# Designing a minibinder for a TrfB repressor domain

The target is the TrfB transcriptional repressor protein domain-containing protein from *Xenorhabdus vietnamensis*, possibly just one domain of it.

Target sequence: MKMAQKRQITQDEWERILPAIKARFSDSTTEIGYSVFVKGERQIDVAAQMGVTKQNVGLASKAIWTF

Starting binder: SIRVDRALLEKRVDEFFANNDLSKMKIGDIYIGAANALVSAIPAGQPEPMSDEEESVLQERVLSKLFALEKLSPGTTRDQMLATADEVVAELNQ

Co-folded model of the target and the binder:
Amino acid sequence: MKMAQKRQITQDEWERILPAIKARFSDSTTEIGYSVFVKGERQIDVAAQMGVTKQNVGLASKAIWTF
Amino acid sequence: SIRVDRALLEKRVDEFFANNDLSKMKIGDIYIGAANALVSAIPAGQPEPMSDEEESVLQERVLSKLFALEKLSPGTTRDQMLATADEVVAELNQ
Repeated sequence: MKMAQKRQITQDEWERILPAIKARFSDSTTEIGYSVFVKGERQIDVAAQMGVTKQNVGLASKAIWTF
Repeated sequence: SIRVDRALLEKRVDEFFANNDLSKMKIGDIYIGAANALVSAIPAGQPEPMSDEEESVLQERVLSKLFALEKLSPGTTRDQMLATADEVVAELNQ
């Protein structure tokens, strides 16, 4: 993945890594990753949209990024 | 300095194992759930709320150490999760 100040990736980059993400993460966690890394949404807004904690969004994002 | 409510930490770790069937979870979600148990307990022991930056560092340190574990199982992993929390807290206090 590209290292960027905001940690965003393009739709094309996402599509290339998506099979690897889906192999290791649930659909809901994968959706969190898409919202944060591709759409560039703030963690607190993603948390509100998905009905999960901001902490869970933060951890999901870091786990996907590290993977 | 970072302080830990030990009873709360143990409760959150025990709840993680009680509420999840790890054999039915994808490995990435196991790490996220385990990390969530630790990260939810550590800030609750502080006299003031942790900043977003402090919580981000905590999340990163916890995940990094959990990824280094070879496996998560109730008997062995409980003690390893508690030890992980202690290691992260010790590092943050340096």

Nothing here is measured in a lab: every structure and every outcome is a computed prediction.

## Helices 2 and 3 around the target's L59

The first variant, I32W+D52A, comes out far behind the starting design in the prediction. The binder's I32, in helix 2, nestles among the target's F25, L59, A60 and A63. Tryptophan keeps these neighbours and reaches the target's N56 and T29, but the binder's N36 loses a backbone hydrogen bond to target Q55. In helix 3, D52A removes a salt bridge to target K54. Either the added bulk or the lost charge could be responsible.

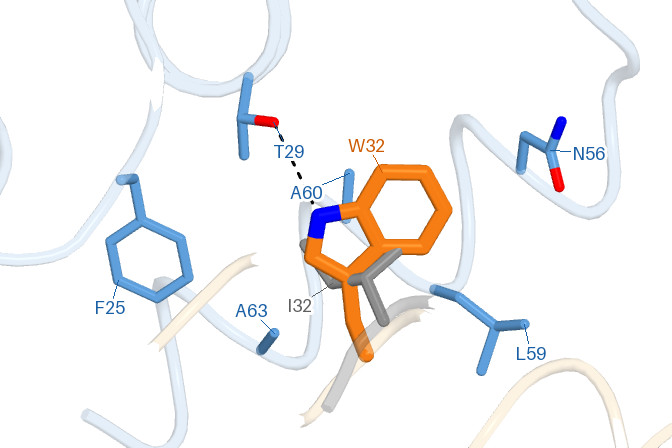
I32W beside target F25, T29, L59, A60 and A63, with the old side chain in gray, the new one in orange and target residues in blue. Only one of the repeated predictions is pictured each time, with dashes for its possible hydrogen bonds; the discussion ignores those that don't recur across predictions.

With D29V+Q59R, predicted binding is sharply reduced. The binder's D29, in helix 2, normally hydrogen-bonds to the target's S26 and T29, while its Q59, in helix 3, bonds to target K62. Valine's side chain cannot form such bonds, and arginine would bring positive charge near a lysine. The variant has no reliable placement on the target, so both explanations are tentative.

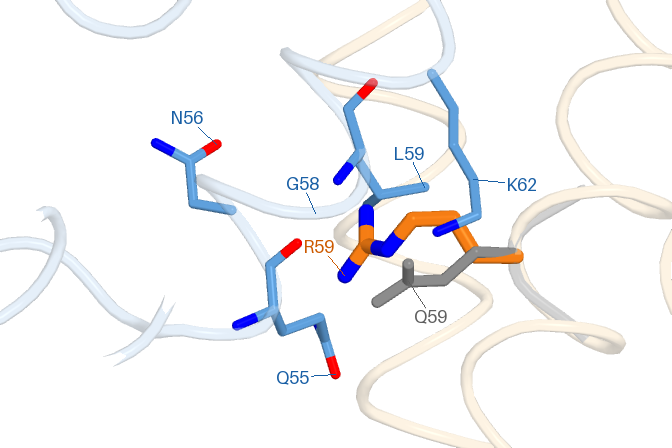
Q59R, laid onto the earlier design's pose, near target G58, L59 and K62.

A35T+L63M lowers predicted affinity. Both binder positions keep their partners: 35, in helix 2, touches target L59, and 63, in helix 3, touches target L59, K62 and A63. Elsewhere, the binder loses N36's backbone bond and V39's contact with target Q55, along with the salt bridge to target K54. The new shapes may shift how the helices sit.

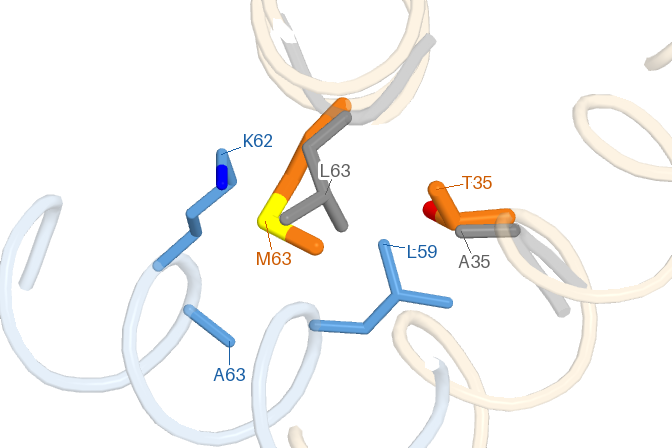
L63M and A35T with target L59, K62 and A63.

## The binder's tail and the patches at target R24 and K62

Q94S leaves predicted binding essentially unchanged. Neither side chain at the binder's C-terminus holds a lasting contact with the target, so the starting design remains the running best.

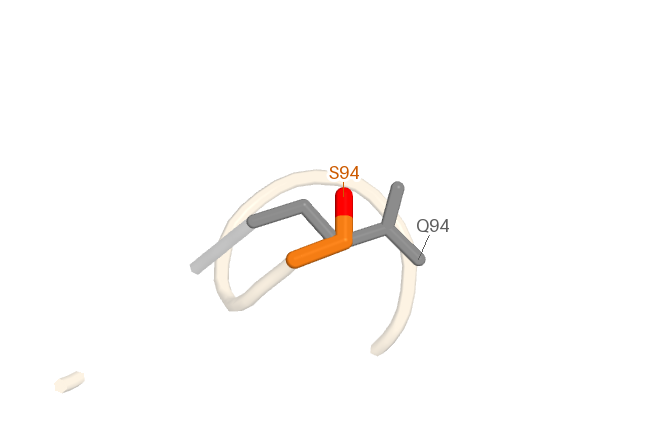
Q94S, with no target residue close enough to draw.

I27E comes out about level in the prediction and is not carried forward. The binder's I27, at the start of helix 2, rests against target R24, and glutamate forms a salt bridge with it instead. Arginine offers both a hydrocarbon stem and a charged tip, so one useful contact may simply replace another.

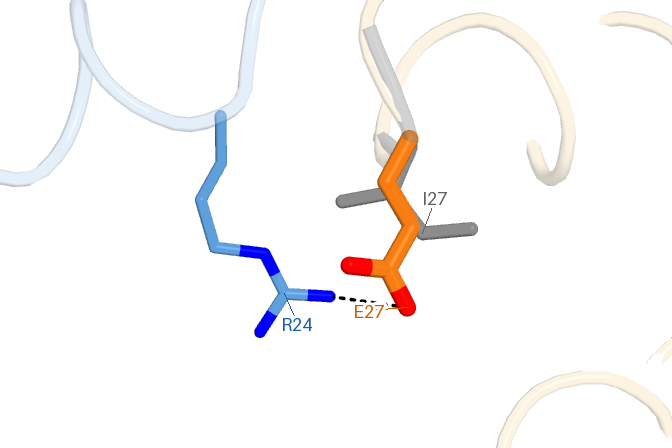
I27E beside target R24.

For G28E+L63F, predicted affinity decreases steeply. The binder's G28 ordinarily makes a backbone-to-backbone hydrogen bond with target R24, a close approach that may leave little space for glutamate. Phenylalanine could likewise crowd the site that binder L63 fills. The modelled pose is too uncertain to show whether either happens.

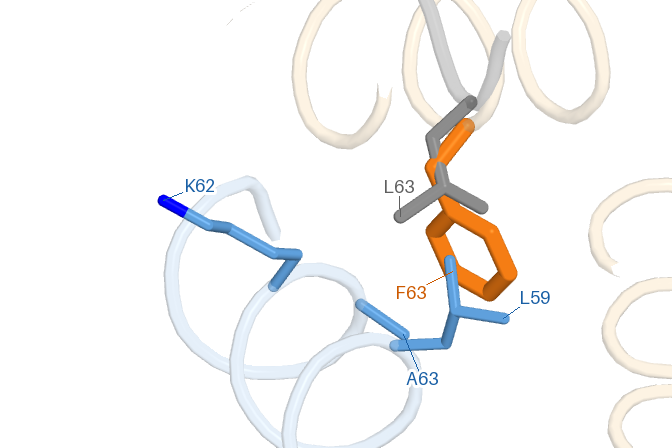
L63F with target L59, K62 and A63.

Q59D comes out behind in the prediction. The binder's glutamine lies along target G58, L59 and K62 and hydrogen-bonds to the lysine, whereas aspartate keeps only the L59 contact. Binder V39 gains a backbone bond to target Q55, but N36 loses its bonds there and I32 loses touch with target L59. A negative charge near K62 sounds attractive, yet aspartate is probably too short to use it.

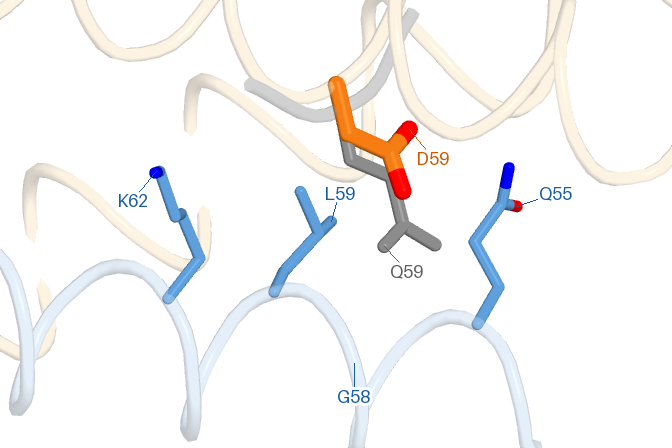
Q59D with target Q55, G58, L59 and K62.

D29Y greatly reduces predicted binding, and the binder no longer docks in a dependable way. This change isolates D29, whose small carboxylate bonds to target T29 and to both the side chain and backbone of target S26. A large aromatic ring is unlikely to reproduce that compact network.

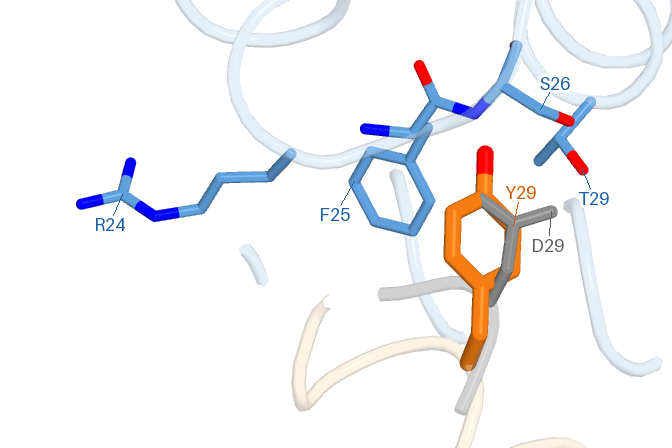
D29Y, laid onto the earlier design's pose, near target R24, F25, S26 and T29.

G28L falls far behind in the prediction. The backbone bond to target R24 survives, and leucine adds contacts with the target's R24, F25 and F67. Further along helix 2, however, I32 parts from target L59 and N36 loses its bonds to target Q55. The side chain plausibly acts as a wedge, gaining local contact while displacing the rest of the helix.

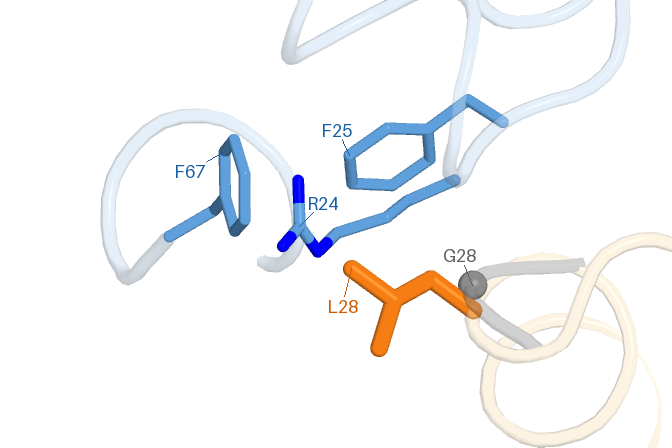
G28L among target R24, F25 and F67.

## Along helix 2, between target F25 and Q55

V39L brings a large decrease in predicted affinity. The binder's valine sits against target Q55, while the longer leucine meets target L59 instead. N36's backbone bond to Q55, the salt bridge to target K54 and binder L63's contact with target A63 all disappear. One extra carbon seems enough to disturb the seating of both helices.

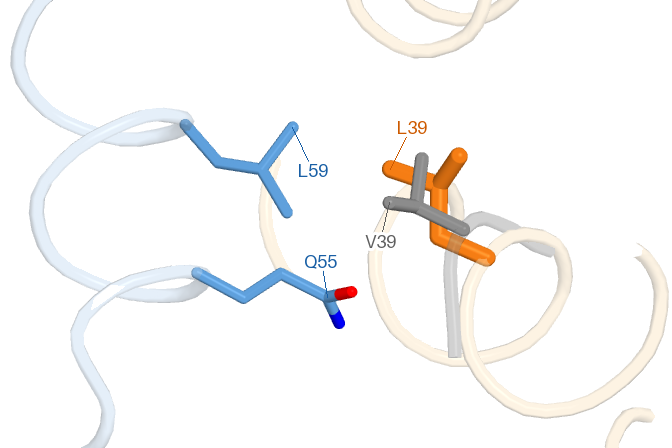
V39L with target Q55 and L59.

Predicted binding is reduced by S40E+Q59M. Binder position 40 only grazes target Q55 with either side chain. Methionine preserves Q59's nonpolar contacts but cannot replace its hydrogen bond to target K62. The binder also loses the bond from S56 to K62 and the salt bridge from D52 to target K54. Weaker polar anchoring of helix 3 is a likely cause, though S40E may contribute.

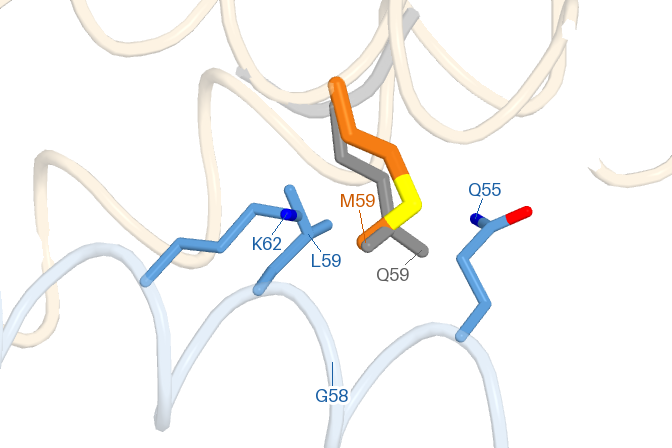
Q59M with target Q55, G58, L59 and K62.

K26I+D29F comes out far behind in the prediction, with no trustworthy pose. The binder's K26, in the loop before helix 2, normally bonds to the backbone of target K22 and lies against target R24 and F25. Both changes replace a hydrogen-bonding side chain with a nonpolar one. Given the D29Y result, D29F could suffice to explain the drop, so this says little about K26I.

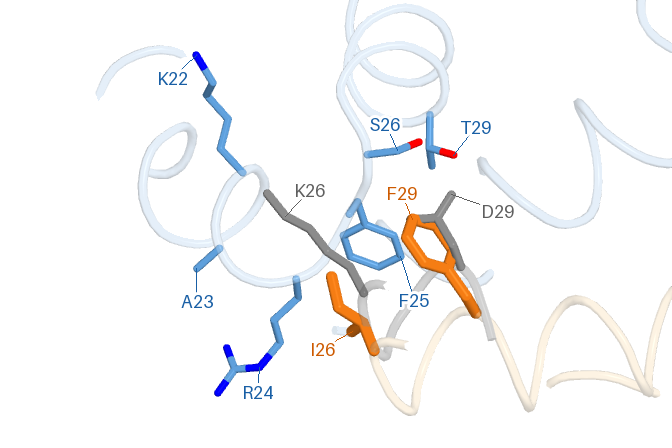
D29F and K26I, laid onto the earlier design's pose, near target K22, R24, F25, S26 and T29.

With I32L, predicted affinity decreases greatly. Leucine retains all of isoleucine's target neighbours and adds T29, yet binder N36 loses its bonds to target Q55 and V39 loses its contact there. These two amino acids differ only in where they branch, which suggests that the pocket selects for shape as well as hydrophobicity.

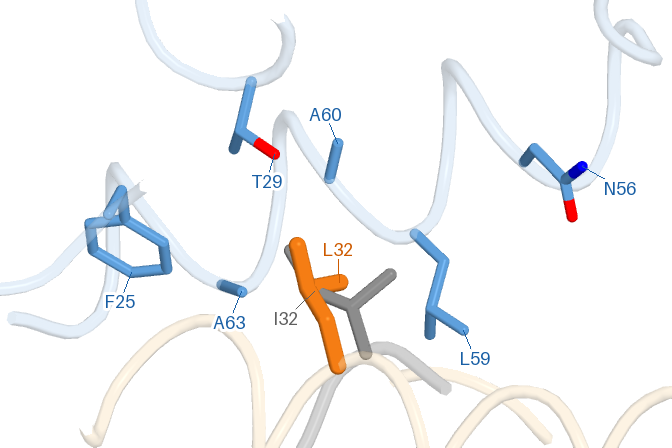
I32L with target F25, T29, L59, A60 and A63.

P43K improves predicted binding and becomes the running best. The binder's proline, late in helix 2, has no persistent target contact. Lysine hydrogen-bonds to target Q55, and binder S40 now does so too. The gain could come from these bonds or from removing proline, which lacks the backbone NH that a regular helix uses.

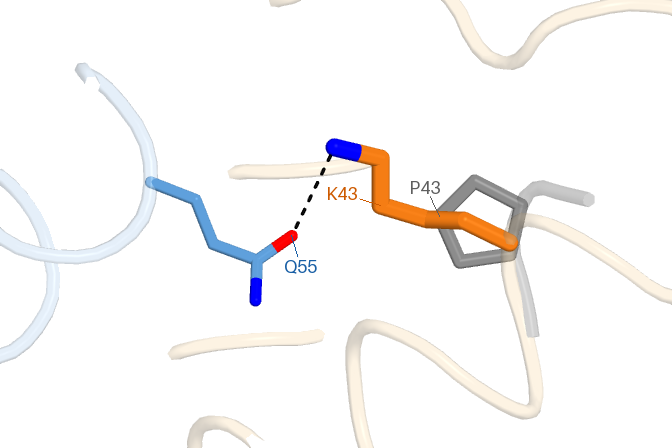
P43K beside target Q55.

Added to that design, A37V+Q94S comes out ahead in the prediction, so the running best now carries P43K+A37V+Q94S. Neither position engages the target before or after, and the contacts do not explain the gain. Q94S alone made no difference on the starting design, which points tentatively to A37V, perhaps through firmer packing of helix 2 within the binder.

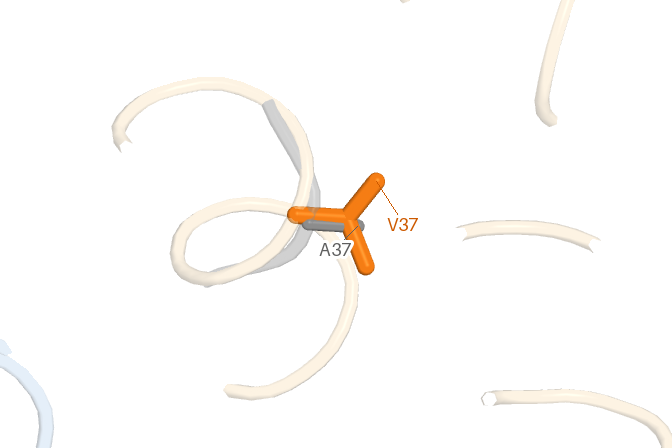
A37V, with no target residue close enough to draw.

## The hydrophobic centre and its polar rim

I32A+N36M reduces predicted binding by a wide margin. Alanine only brushes target L59 and A63, leaving the pocket largely empty. Methionine touches target N56 and L59 but gives up N36's bonds to target Q55. The binder's A35, V39 and S40 also lose contacts. Helix 2 appears to lose both hydrophobic and polar support, though the two costs cannot be separated.

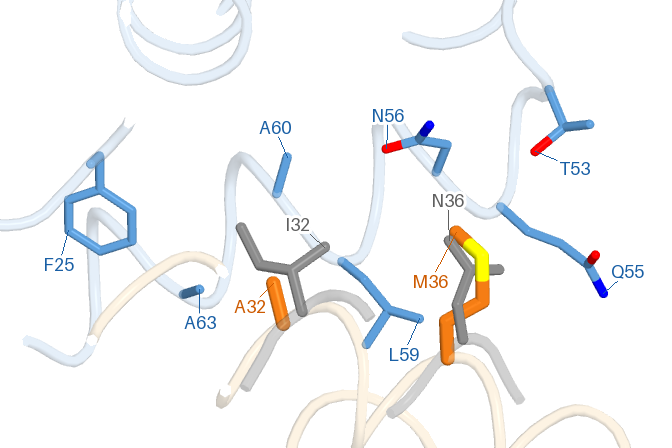
I32A and N36M with target F25, Q55, N56, L59, A60 and A63.

Predicted affinity decreases with L63S. The binder's leucine spans target L59, K62 and A63, while serine touches only K62. New contacts appear, including a salt bridge from binder E60 to K62, but D52's bridge to target K54 and S56's bond to K62 vanish. Helix 3 seems to resettle when a small polar residue leaves this hydrophobic spot unfilled.

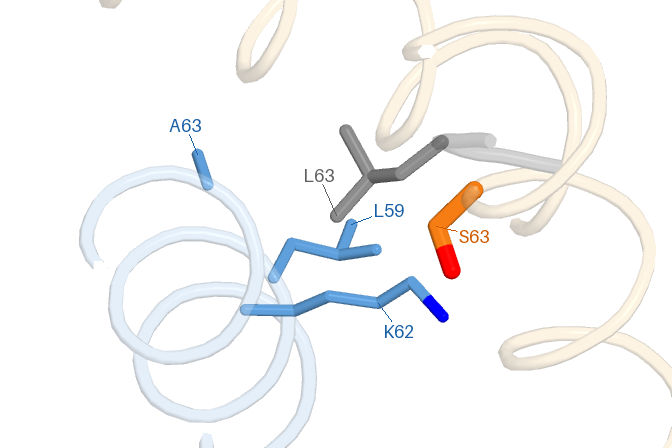
L63S with target L59, K62 and A63.

K43L leaves predicted binding about the same, and the running best keeps its lysine. Leucine merely skims target Q55, so the hydrogen bond from binder position 43 is gone. The salt bridge to target K54 and binder Q59's contact with target G58 also drop out. These contacts look dispensable here, suggesting that P43K helps mainly by removing proline.

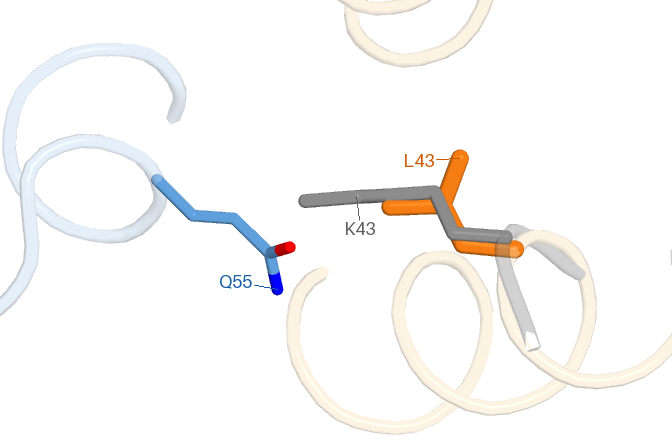
K43L beside target Q55.

K26R+E60D comes out behind in the prediction. Arginine preserves the binder lysine's contacts with target K22, R24 and F25. In the running best, binder E60 forms a salt bridge with target R7, while the shorter aspartate pairs with target K62 instead. Binder Q59 also loses its bond to K62 and its contact with target G58. The altered contacts point toward E60D, but neither change is tested alone.

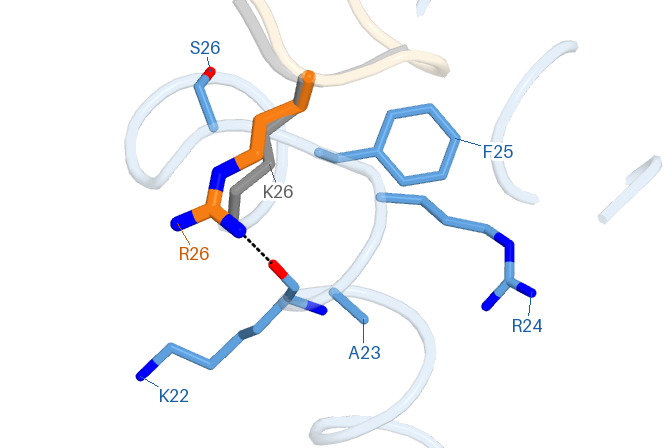
K26R with target K22, A23, R24, F25 and S26.

## What this target wants

The best design is P43K+A37V+Q94S. It comes out far ahead of the start in the prediction, with a confidently modelled interface.

Final binder: SIRVDRALLEKRVDEFFANNDLSKMKIGDIYIGAANVLVSAIKAGQPEPMSDEEESVLQERVLSKLFALEKLSPGTTRDQMLATADEVVAELNS

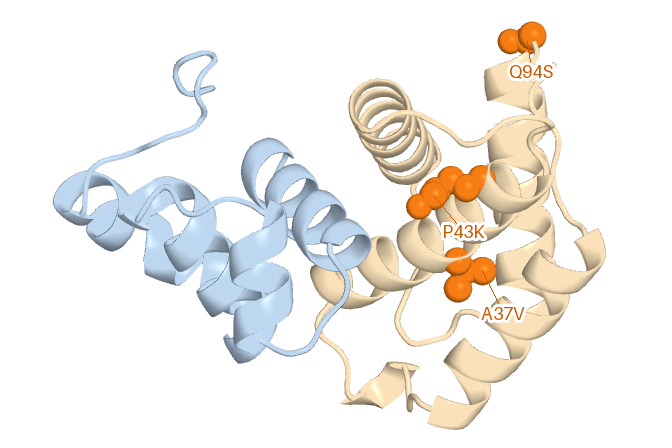
The final complex, with the target in pale blue, the binder in pale orange and side chains that differ from the start as orange spheres.

The predictions favor a closely fitted hydrophobic centre. Binder position 32 prefers isoleucine among target F25, L59, A60 and A63, position 63 prefers leucine beside it, and position 39 prefers valine over leucine against target Q55.

Around that centre, they favor polar side chains with the right reach: D29 for target S26 and T29, and Q59 for target K62. Binder K26, N36, D52 and E60 bond to target K22, Q55, K54 and R7 respectively and seem worth keeping, although each is changed only in a pair. Glycine suits binder position 28, where the backbones meet.

There is more freedom at the edges. Binder position 27 accepts isoleucine or glutamate, and 43 does better with lysine or leucine than with proline. Valine at 37 may help indirectly.

The predictions argue against bulk at binder positions 28 and 29, reshaping the hydrophobic centre, and shortening the side chain at 59. Above all, they discourage gaining a local contact at the cost of helix 2's hold on target Q55.